# A nanobody against a helix and strand of a DUF5678 protein

The surface covered by this nanobody had two neighbouring parts: a helical stretch mixing charged and hydrophobic side chains, and a strand with backbone groups free to form hydrogen bonds. It belonged to a bacterial DUF5678 domain-containing protein.

Target sequence: MTTRIVVDLPDNIYRRIETLARQSQRDVNDVVAEVVARSVRPFPVNTNRETMAREAAAFQRLHPSLVKEFAGRYVAILDGNLVDHDHDPVALLRRVRGNYPGRTVLRRKVEQVPEVILHFPSPRLSSRQ

Starting nanobody: QVQLVESGGGLVQPGGSLRLSCAASGITGNILYMGWYRQAPGKQRELVARSFGGGSADYADSVKGRFTISRDNDKSTVYLQMNSLKPEDTAVYYCNIRWVRPGGTEGVDSWGQGTQVTVSS

Computed backbone of the complex, before any changes:
């Protein structure tokens, strides 16, 4: 079941949606529908924590590639993409806050191993094998 | 299905300027960076400049202050403005995107065909 609506979008907003659609090879209407659906979720969530978890997962996936070129550096990840790096974590933080005000940006040091995964003693969480 | 289309190379006198452009399509995963490498005859390919998603950039020491990398916000196009060109800048310049496929972990380099830049009197 779907409902069709017609909306007028400012040109700058439409171009951002068009770029997202091109990057993911999806129709513009599908991207709009997805963005709206994410924004009107039935249950409130801590969006900063949820966003940070997604960026952490992206860092884990990207880590083998990051360690090749950025070992020992701090990286900044936004929307799953590498947006900045620096040896100095304070310099990186300052740039990230300046360039992405109000955005949730993951900052992480690129170590030889990505992250220690902790297991909690829960029946649902301990069924790895 | 990634395509990188370069343009803007050519012959120029020392002190001159050129602007390279690269239009990218078909990227479906996470981008690490977009940029330019160059290779002179008998030498290894070297990084010239690379741009990260927020507009920050790395430059080779030999081009700092002379070259500027930029991106078109509405298009997947990256530019290299090359000013104060020197004979040692003569090389084939390659557009590059390093990215990771959806669901993958390995970095993939996608390359253009290269465009010749010749700085000669």
């Amino acid at each position: 079941m779907t409902t069709r609506i017609v909306v007028d979008l400012p040109d700058n907003i439409y171009r951002r949606i068009e770029t997202l659609a091109r990057q993911s090879q999806r129709d513009v209407n599908d991207v709009v529908a997805e963005v709206v659906a994410r924004s009107v979720r039935p249950f409130p969530v801590n969006t900063n924590r949820e966003t940070m978890a997604r960026e952490a997962a992206a860092f884990q996936r990207l880590h083998p590639s990051l360690v090749k070129e950025f070992a020992g550096r701090y990286v900044a990840i936004l929307d799953g993409n590498l947006v900045d790096h620096d040896h100095d974590p304070v310099a990186l933080l300052r740039r990230v806050r300046g360039n992405y005000p109000g955005r949730t940006v993951l900052r992480r040091k690129v170590e030889q191993v990505p992250e220690v995964i902790l297991h909690f003693p829960s029946p649902r969480l301990s069924s790895r094998q | 299905q990634v395509q990188l289309v370069e343009s803007g190379g050519g012959l120029v006198q020392p002190g001159g300027s050129l602007r390279l452009s690269c239009a990218a399509s078909g990227i479906t995963g996470n981008i690490l960076y977009m940029g330019w490498y160059r290779q002179a005859p008998g030498k290894q390919r070297e990084l010239v400049a690379r741009s990260f998603g927020g507009g920050s950039a790395d430059y080779a020491d030999s081009v700092k202050g002379r070259f500027t990398i930029s991106r078109d916000n509405d298009k997947s196009t990256v530019y290299l403005q090359m000013n104060s060109l020197k004979p040692e800048d003569t090389a084939v310049y390659y557009c590059n995107i390093r990215w990771v496929r959806p669901g993958g972990t390995e970095g993939v380099d996608s390359w253009g065909q290269g465009t010749q830049v010749t700085v000669s009197s």

Every structure and binding effect described here came from computation, and none was measured. Residues are numbered sequentially along each chain, without an antibody numbering scheme.

The target's helical stretch ran through Arg61, Leu62, Ser65, Glu69 and Phe70, and its strand from Asn81 to His85. The nanobody's CDR3 loop lay along the helix, CDR2 mostly faced the strand, and CDR1 bridged them. Each mutant carried two swaps and was compared with the parent sequence, the best design up to that point.

## The helical face and its borders

Changing arginine 98 to tryptophan and glycine 107 to tyrosine was expected to reduce affinity sharply. In the parent, CDR3's Arg98 formed a salt bridge with target Glu69, despite lying near the positive Lys68, and the Gly107 backbone hydrogen-bonded to target Ser65. The mutant had no reliable bound structure. Lost charge pairing, added bulk or both may have been responsible.

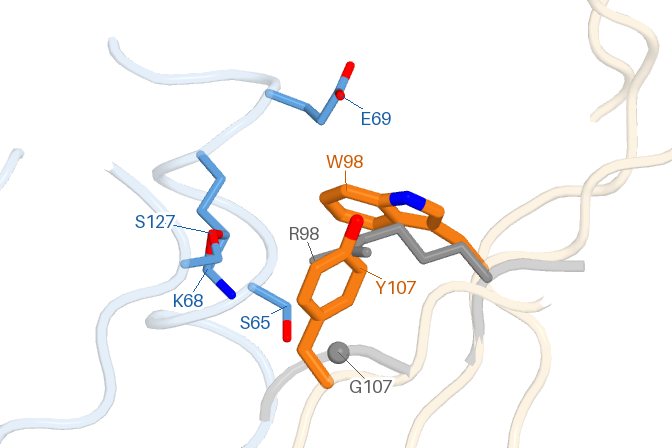
Arginine 98 to tryptophan and glycine 107 to tyrosine near target Ser65, Lys68 and Glu69, with old side chains gray, new ones orange and target residues blue. Dashes in these pictures mark polar contacts in a single prediction; only those that persist from model to model count as bonds in the text.

Threonine 28 to histidine, paired with valine 100 to phenylalanine, was also predicted to reduce affinity greatly. Thr28 in CDR1 had no consistent contact, while Val100 in CDR3 rested against target Leu62. The mutant could not be placed with confidence, perhaps because an aromatic ring crowded a spot that suited valine.

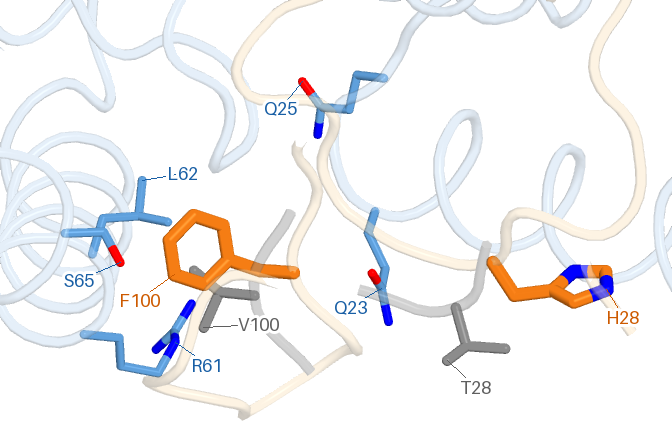
Valine 100 to phenylalanine and threonine 28 to histidine, with target Gln23, Gln25, Arg61, Leu62 and Ser65.

Swapping glycine 53 to tryptophan and glycine 103 to tryptophan was expected to leave affinity about unchanged. Trp53 in CDR2 kept the backbone bond to target Leu82 and added packing against Asn81 and Val83. Trp103, where glycine had only grazed target Arg61, reached Leu9, Pro10 and Ile13. However, the nanobody's Thr105 and Gly107 lost their backbone bonds to target Ser65, possibly cancelling the gains. The parent was kept.

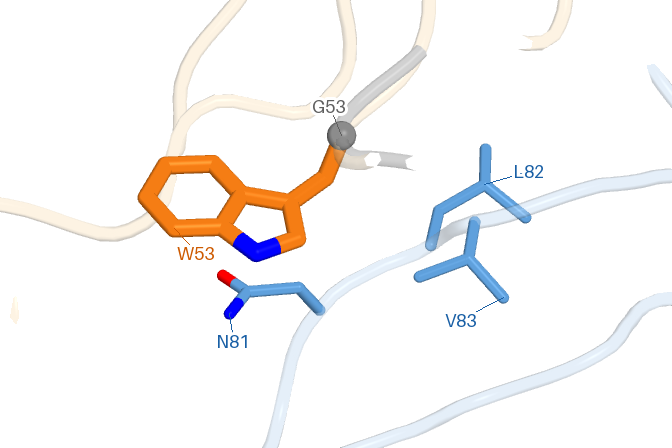
Glycine 53 to tryptophan beside target Asn81, Leu82 and Val83, with the old binder laid onto the new pose.

## The strand and the CDR3 edge

Serine 56 to threonine, together with glutamate 106 to glutamine, was expected to enhance affinity greatly. In CDR2, Thr56 gave up serine's hydrogen bond to the target's Val83 backbone, but kept the bond to Asp84 and packed against that residue too. Position 106 only brushed target Ser65 before and after, and the nanobody's Arg98 no longer sat close to target Lys68. Threonine's extra methyl group or the removal of a negative charge might have helped. This mutant became the parent sequence.

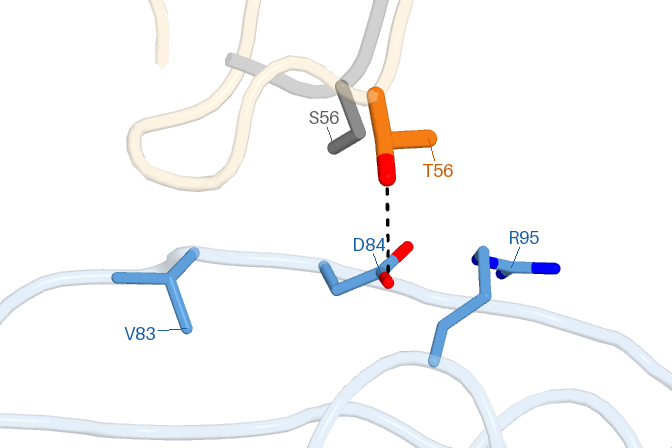
Serine 56 to threonine near target Val83, Asp84 and Arg95.

Next came aspartate 58 to asparagine and threonine 105 to serine, which were predicted to reduce affinity steeply. Asp58 in CDR2 had hydrogen-bonded to target His85. Thr105 had nestled against target Arg61 and Pro64, with its backbone bonded to Ser65. No dependable complex emerged, suggesting that the lost charge, the lost methyl group or both mattered.

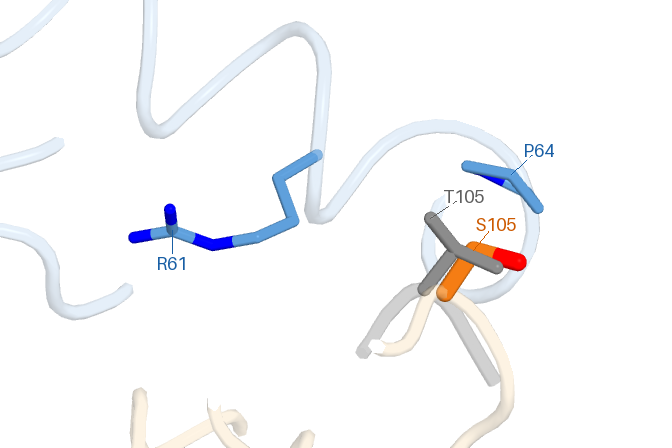
Threonine 105 to serine beside target Arg61 and Pro64.

With glycine 104 to leucine and glutamine 106 to isoleucine, expected affinity fell a long way. The parent's Gly104 bonded to target Arg61 through its backbone, while Gln106 lay at the fringe of Ser65. The mutant's position on the target was uncertain. Branched hydrophobic side chains may have fitted poorly along this polar edge.

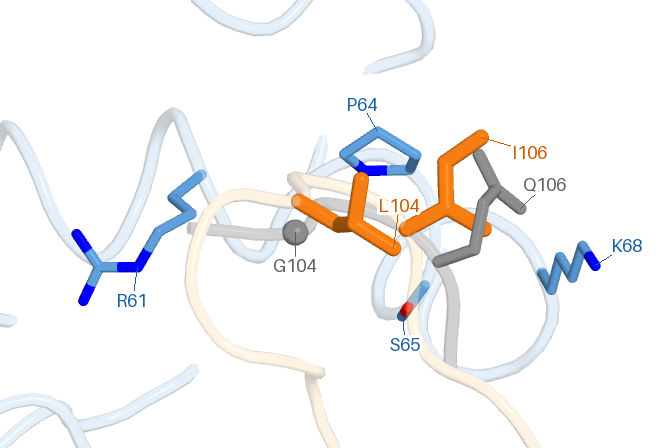
Glutamine 106 to isoleucine and glycine 104 to leucine near target Arg61, Pro64, Ser65 and Lys68.

Threonine 56 to tyrosine with arginine 98 to tyrosine was expected to reduce affinity. Tyr56 lay against target Asp84 and Arg95 but lost the hydrogen bond to Asp84. Tyr98 traded the salt bridge with target Glu69 for packing and a hydrogen bond at Ser65. In CDR1, Asn30 let go of target Arg61 and Leu62, and Ile31 lost its bond to Asn81. The new contacts apparently did not repay these losses.

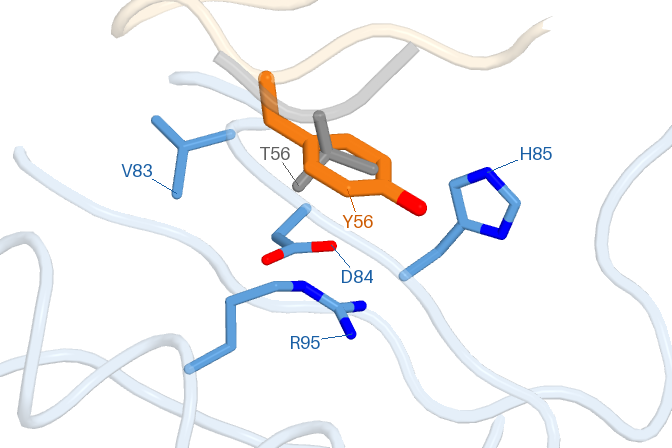
Threonine 56 to tyrosine among target Val83, Asp84, His85 and Arg95.

Returning threonine 56 to serine while changing glycine 104 to lysine was likewise predicted to reduce affinity. Ser56 kept the bond and packing with target Asp84, and Lys104 kept the backbone bond to target Arg61, so the contacts did not explain the result. Placing lysine's positive charge near that arginine was one possible cost.

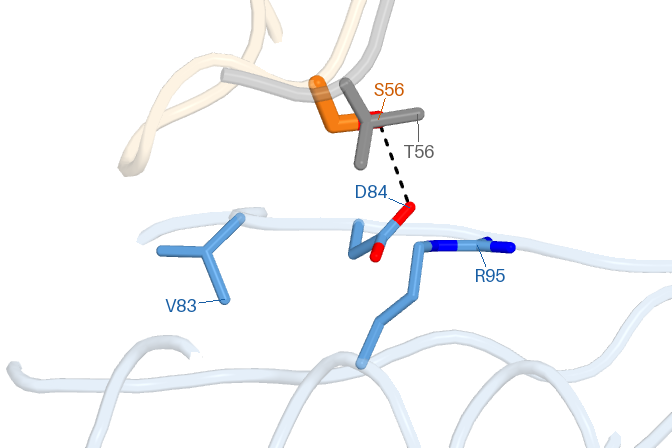
Threonine 56 to serine near target Val83, Asp84 and Arg95.

Combining aspartate 58 to asparagine with glycine 107 to alanine lowered the expected affinity. Asn58 lost the hydrogen bond to target His85, which may have preferred a charged acceptor, while Ala107 preserved the backbone bond to target Ser65. The nanobody's Ile31 gained packing against target Asn81, but its Tyr33 came away from Phe70 and its Thr105 from Arg61.

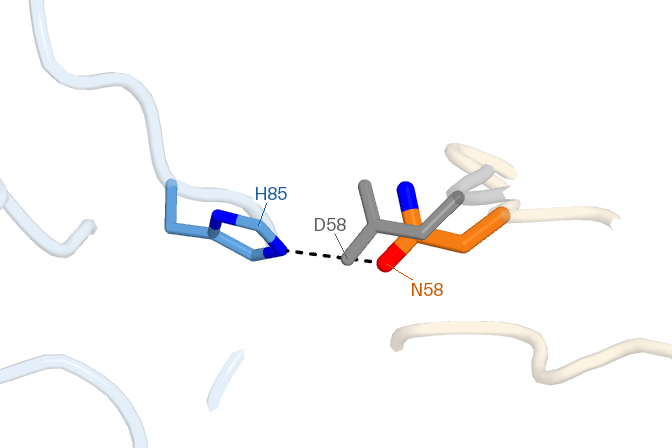
Aspartate 58 to asparagine opposite target His85.

## The loops around target Arg61 and Ser65

The mutant with threonine 105 to asparagine and glycine 107 to asparagine was expected to reduce affinity severely. Both original residues had backbone bonds to target Ser65, and Thr105 also fitted against Arg61 and Pro64. No convincing binding arrangement remained. Amide side chains may have disturbed the close approach of CDR3 to the helix.

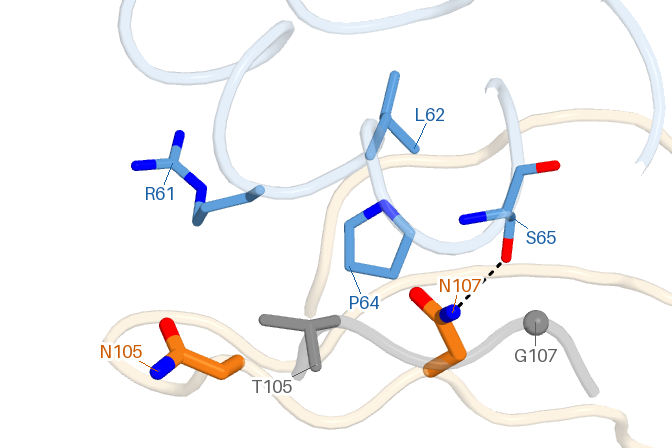
Threonine 105 to asparagine and glycine 107 to asparagine along target Arg61, Leu62, Pro64 and Ser65.

For isoleucine 31 to phenylalanine plus arginine 50 to glutamine, the prediction was a large drop in affinity. Ile31 had tied CDR1 to target Asn81 and Leu82 through its backbone. Arg50 in CDR2 had formed a salt bridge with target Glu69 and leaned against Phe70. Neutral glutamine could not replace that charge pair, a plausible reason why the mutant found no reliable placement, although the new ring could also have interfered.

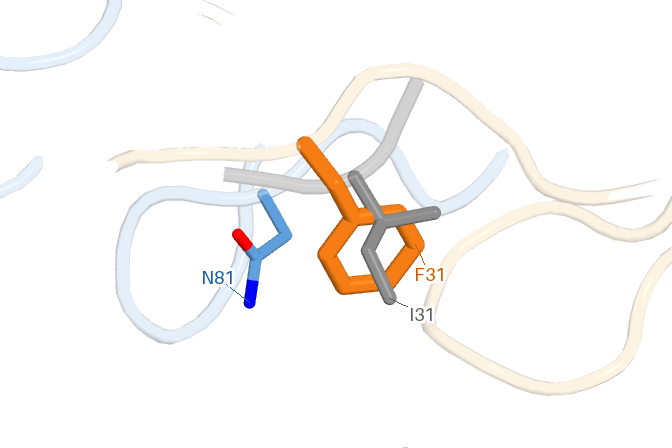
Isoleucine 31 to phenylalanine beside target Asn81.

Changing tryptophan 99 to phenylalanine and glycine 104 to serine was expected to enhance affinity. Neither aromatic residue at 99 touched the target consistently, and Ser104 retained the backbone bond to target Arg61. The differences appeared in CDR1, where Ile31 gained packing against target Asn81 and Leu32 exchanged target Leu82 for Ser65. The benefit may therefore have come indirectly, through loop shape. Both swaps were carried into the new parent sequence.

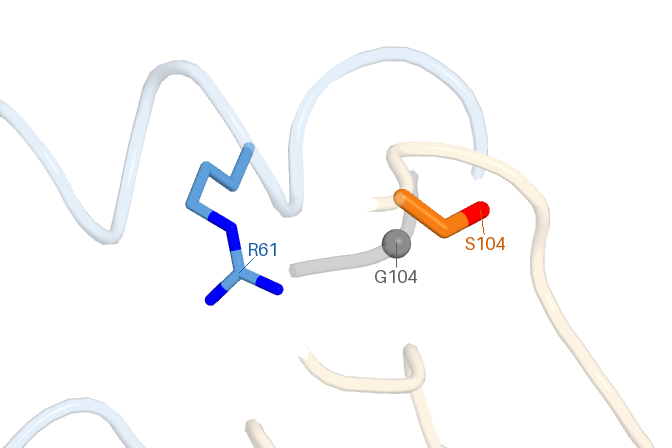
Glycine 104 to serine beside target Arg61.

Proline 102 to tyrosine, alongside glycine 107 to alanine, was predicted to reduce affinity. Tyr102 only skimmed target Arg61, as proline had, and Ala107 still bonded to target Ser65. The nanobody's Leu32 shifted back to target Leu82, while its Tyr33 lost Phe70 and its Thr105 lost Arg61. Those last losses had also accompanied the earlier Ala107 mutant, hinting that even a methyl group here unsettled the fit.

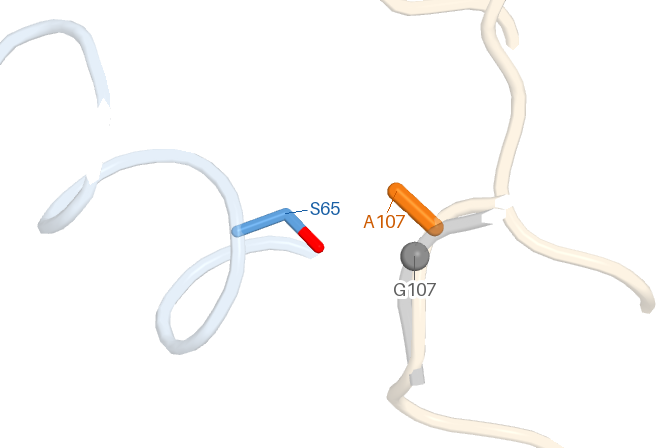
Glycine 107 to alanine beside target Ser65.

Expected affinity also declined with arginine 101 to histidine and glycine 107 to isoleucine. His101 lacked the backbone bond that Arg101 had made to target Arg61, and Ile107 merely pressed against target Ser65 where glycine had hydrogen-bonded. The nanobody's Tyr33 also lost target Phe70, and its Thr105 lost Pro64. CDR3 seemed to have loosened its hold on the helix.

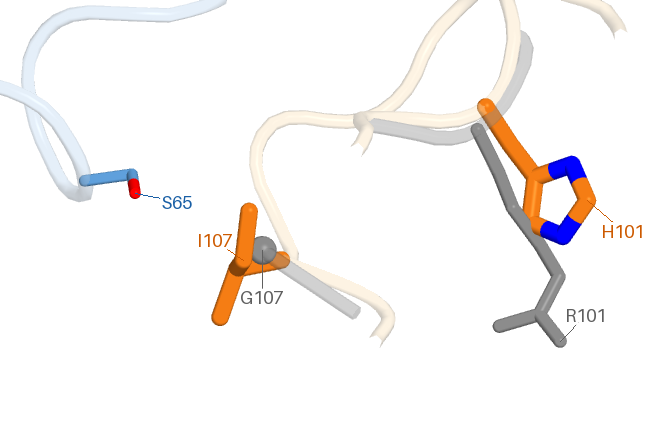
Glycine 107 to isoleucine and arginine 101 to histidine, with target Ser65.

## The region around target Glu69 and Phe70

Phenylalanine 52 to leucine with glycine 107 to serine was expected to reduce affinity substantially. Phe52 in CDR2 had spanned target Phe70, Leu82, Val83 and His85, linking helix and strand, while Gly107 bonded to target Ser65. The mutant yielded no trustworthy complex. Leucine may have been too small to stand in for the flat ring, though the swap at 107 could have contributed.

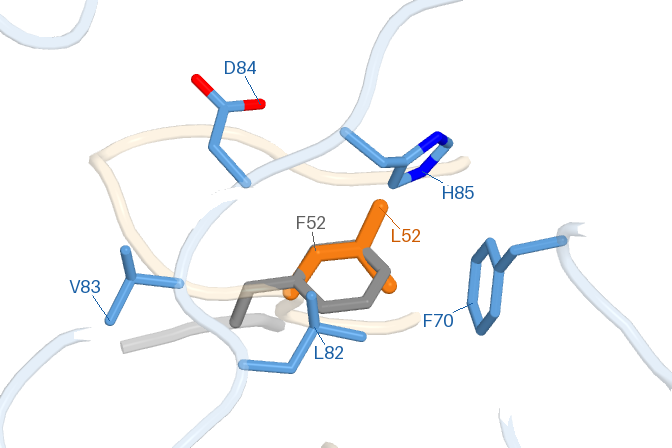
Phenylalanine 52 to leucine among target Phe70, Leu82, Val83, Asp84 and His85, with the mutant laid onto the parent's pose.

Swapping isoleucine 31 to valine and arginine 98 to asparagine brought a large reduction in predicted affinity. Val31 kept all of isoleucine's contacts with target Asn81 and Leu82. Asn98 made no lasting contact, and the nanobody's Tyr33 slipped off target Phe70. Losing the salt bridge to target Glu69 was the likelier cause, even though the repulsion from Lys68 went with it.

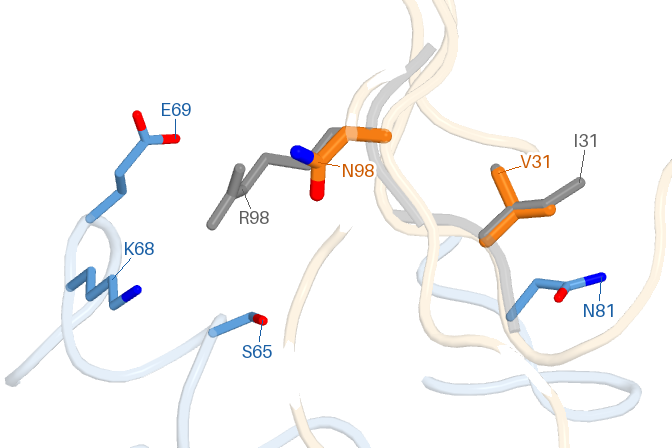
Isoleucine 31 to valine and arginine 98 to asparagine, with target Ser65, Lys68, Glu69 and Asn81.

Tyrosine 33 to isoleucine and threonine 105 to proline were together expected to reduce affinity markedly. Tyr33 had hydrogen-bonded to target Glu69 and lain against both it and Phe70, while Thr105 met target Arg61 and Pro64. The bound structure became uncertain. Isoleucine offered neither ring nor hydroxyl, and proline may have constrained the CDR3 backbone.

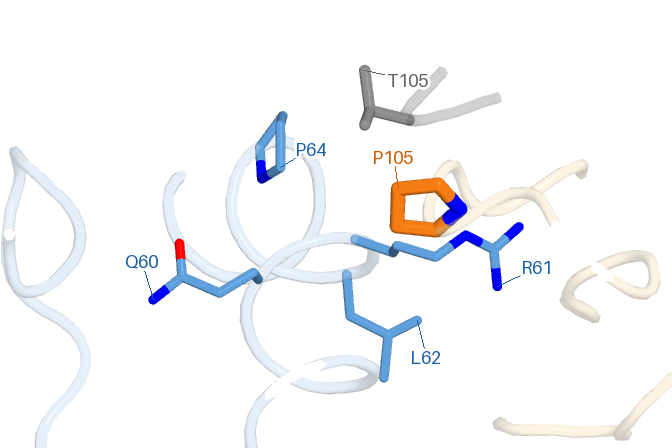
Threonine 105 to proline near target Gln60, Arg61, Leu62 and Pro64, with the mutant laid onto the parent's pose.

## The whole interface

The best design combined serine 56 to threonine, tryptophan 99 to phenylalanine, glycine 104 to serine and glutamate 106 to glutamine. It was expected to have much higher affinity than the starting nanobody, with moderate confidence in its modelled interface.

Final nanobody: QVQLVESGGGLVQPGGSLRLSCAASGITGNILYMGWYRQAPGKQRELVARSFGGGTADYADSVKGRFTISRDNDKSTVYLQMNSLKPEDTAVYYCNIRFVRPGSTQGVDSWGQGTQVTVSS

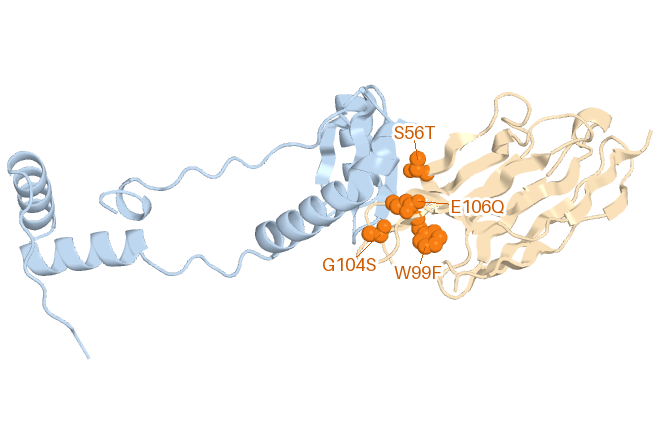
The final complex, with the target pale blue, the binder pale orange and side chains that differ from the start as orange spheres.

Because the swaps came in pairs, the preferences at single positions remained inferences. The predictions favored a binder that met target Glu69 with arginines at 50 and 98 and a tyrosine at 33, and that set an aromatic Phe52 between target Phe70 and the strand. Along that strand, they favored backbone bonding from the binder's Ile31, a small threonine at 56 against target Asp84, and an aspartate at 58 facing target His85.

On the helix, they favored a closely fitting CDR3, with Val100 against target Leu62, the backbones of Arg101 and Ser104 bonded to Arg61, Thr105 beside Pro64, and Gly107 at Ser65. Neutral glutamine at 106 and phenylalanine at 99 accompanied predicted gains with little or no direct contact. The changes to avoid were neutralizing the binder's charged partners of Glu69 and His85, replacing Thr105, giving position 107 any side chain, and trading hydrogen bonds or salt bridges for bulk.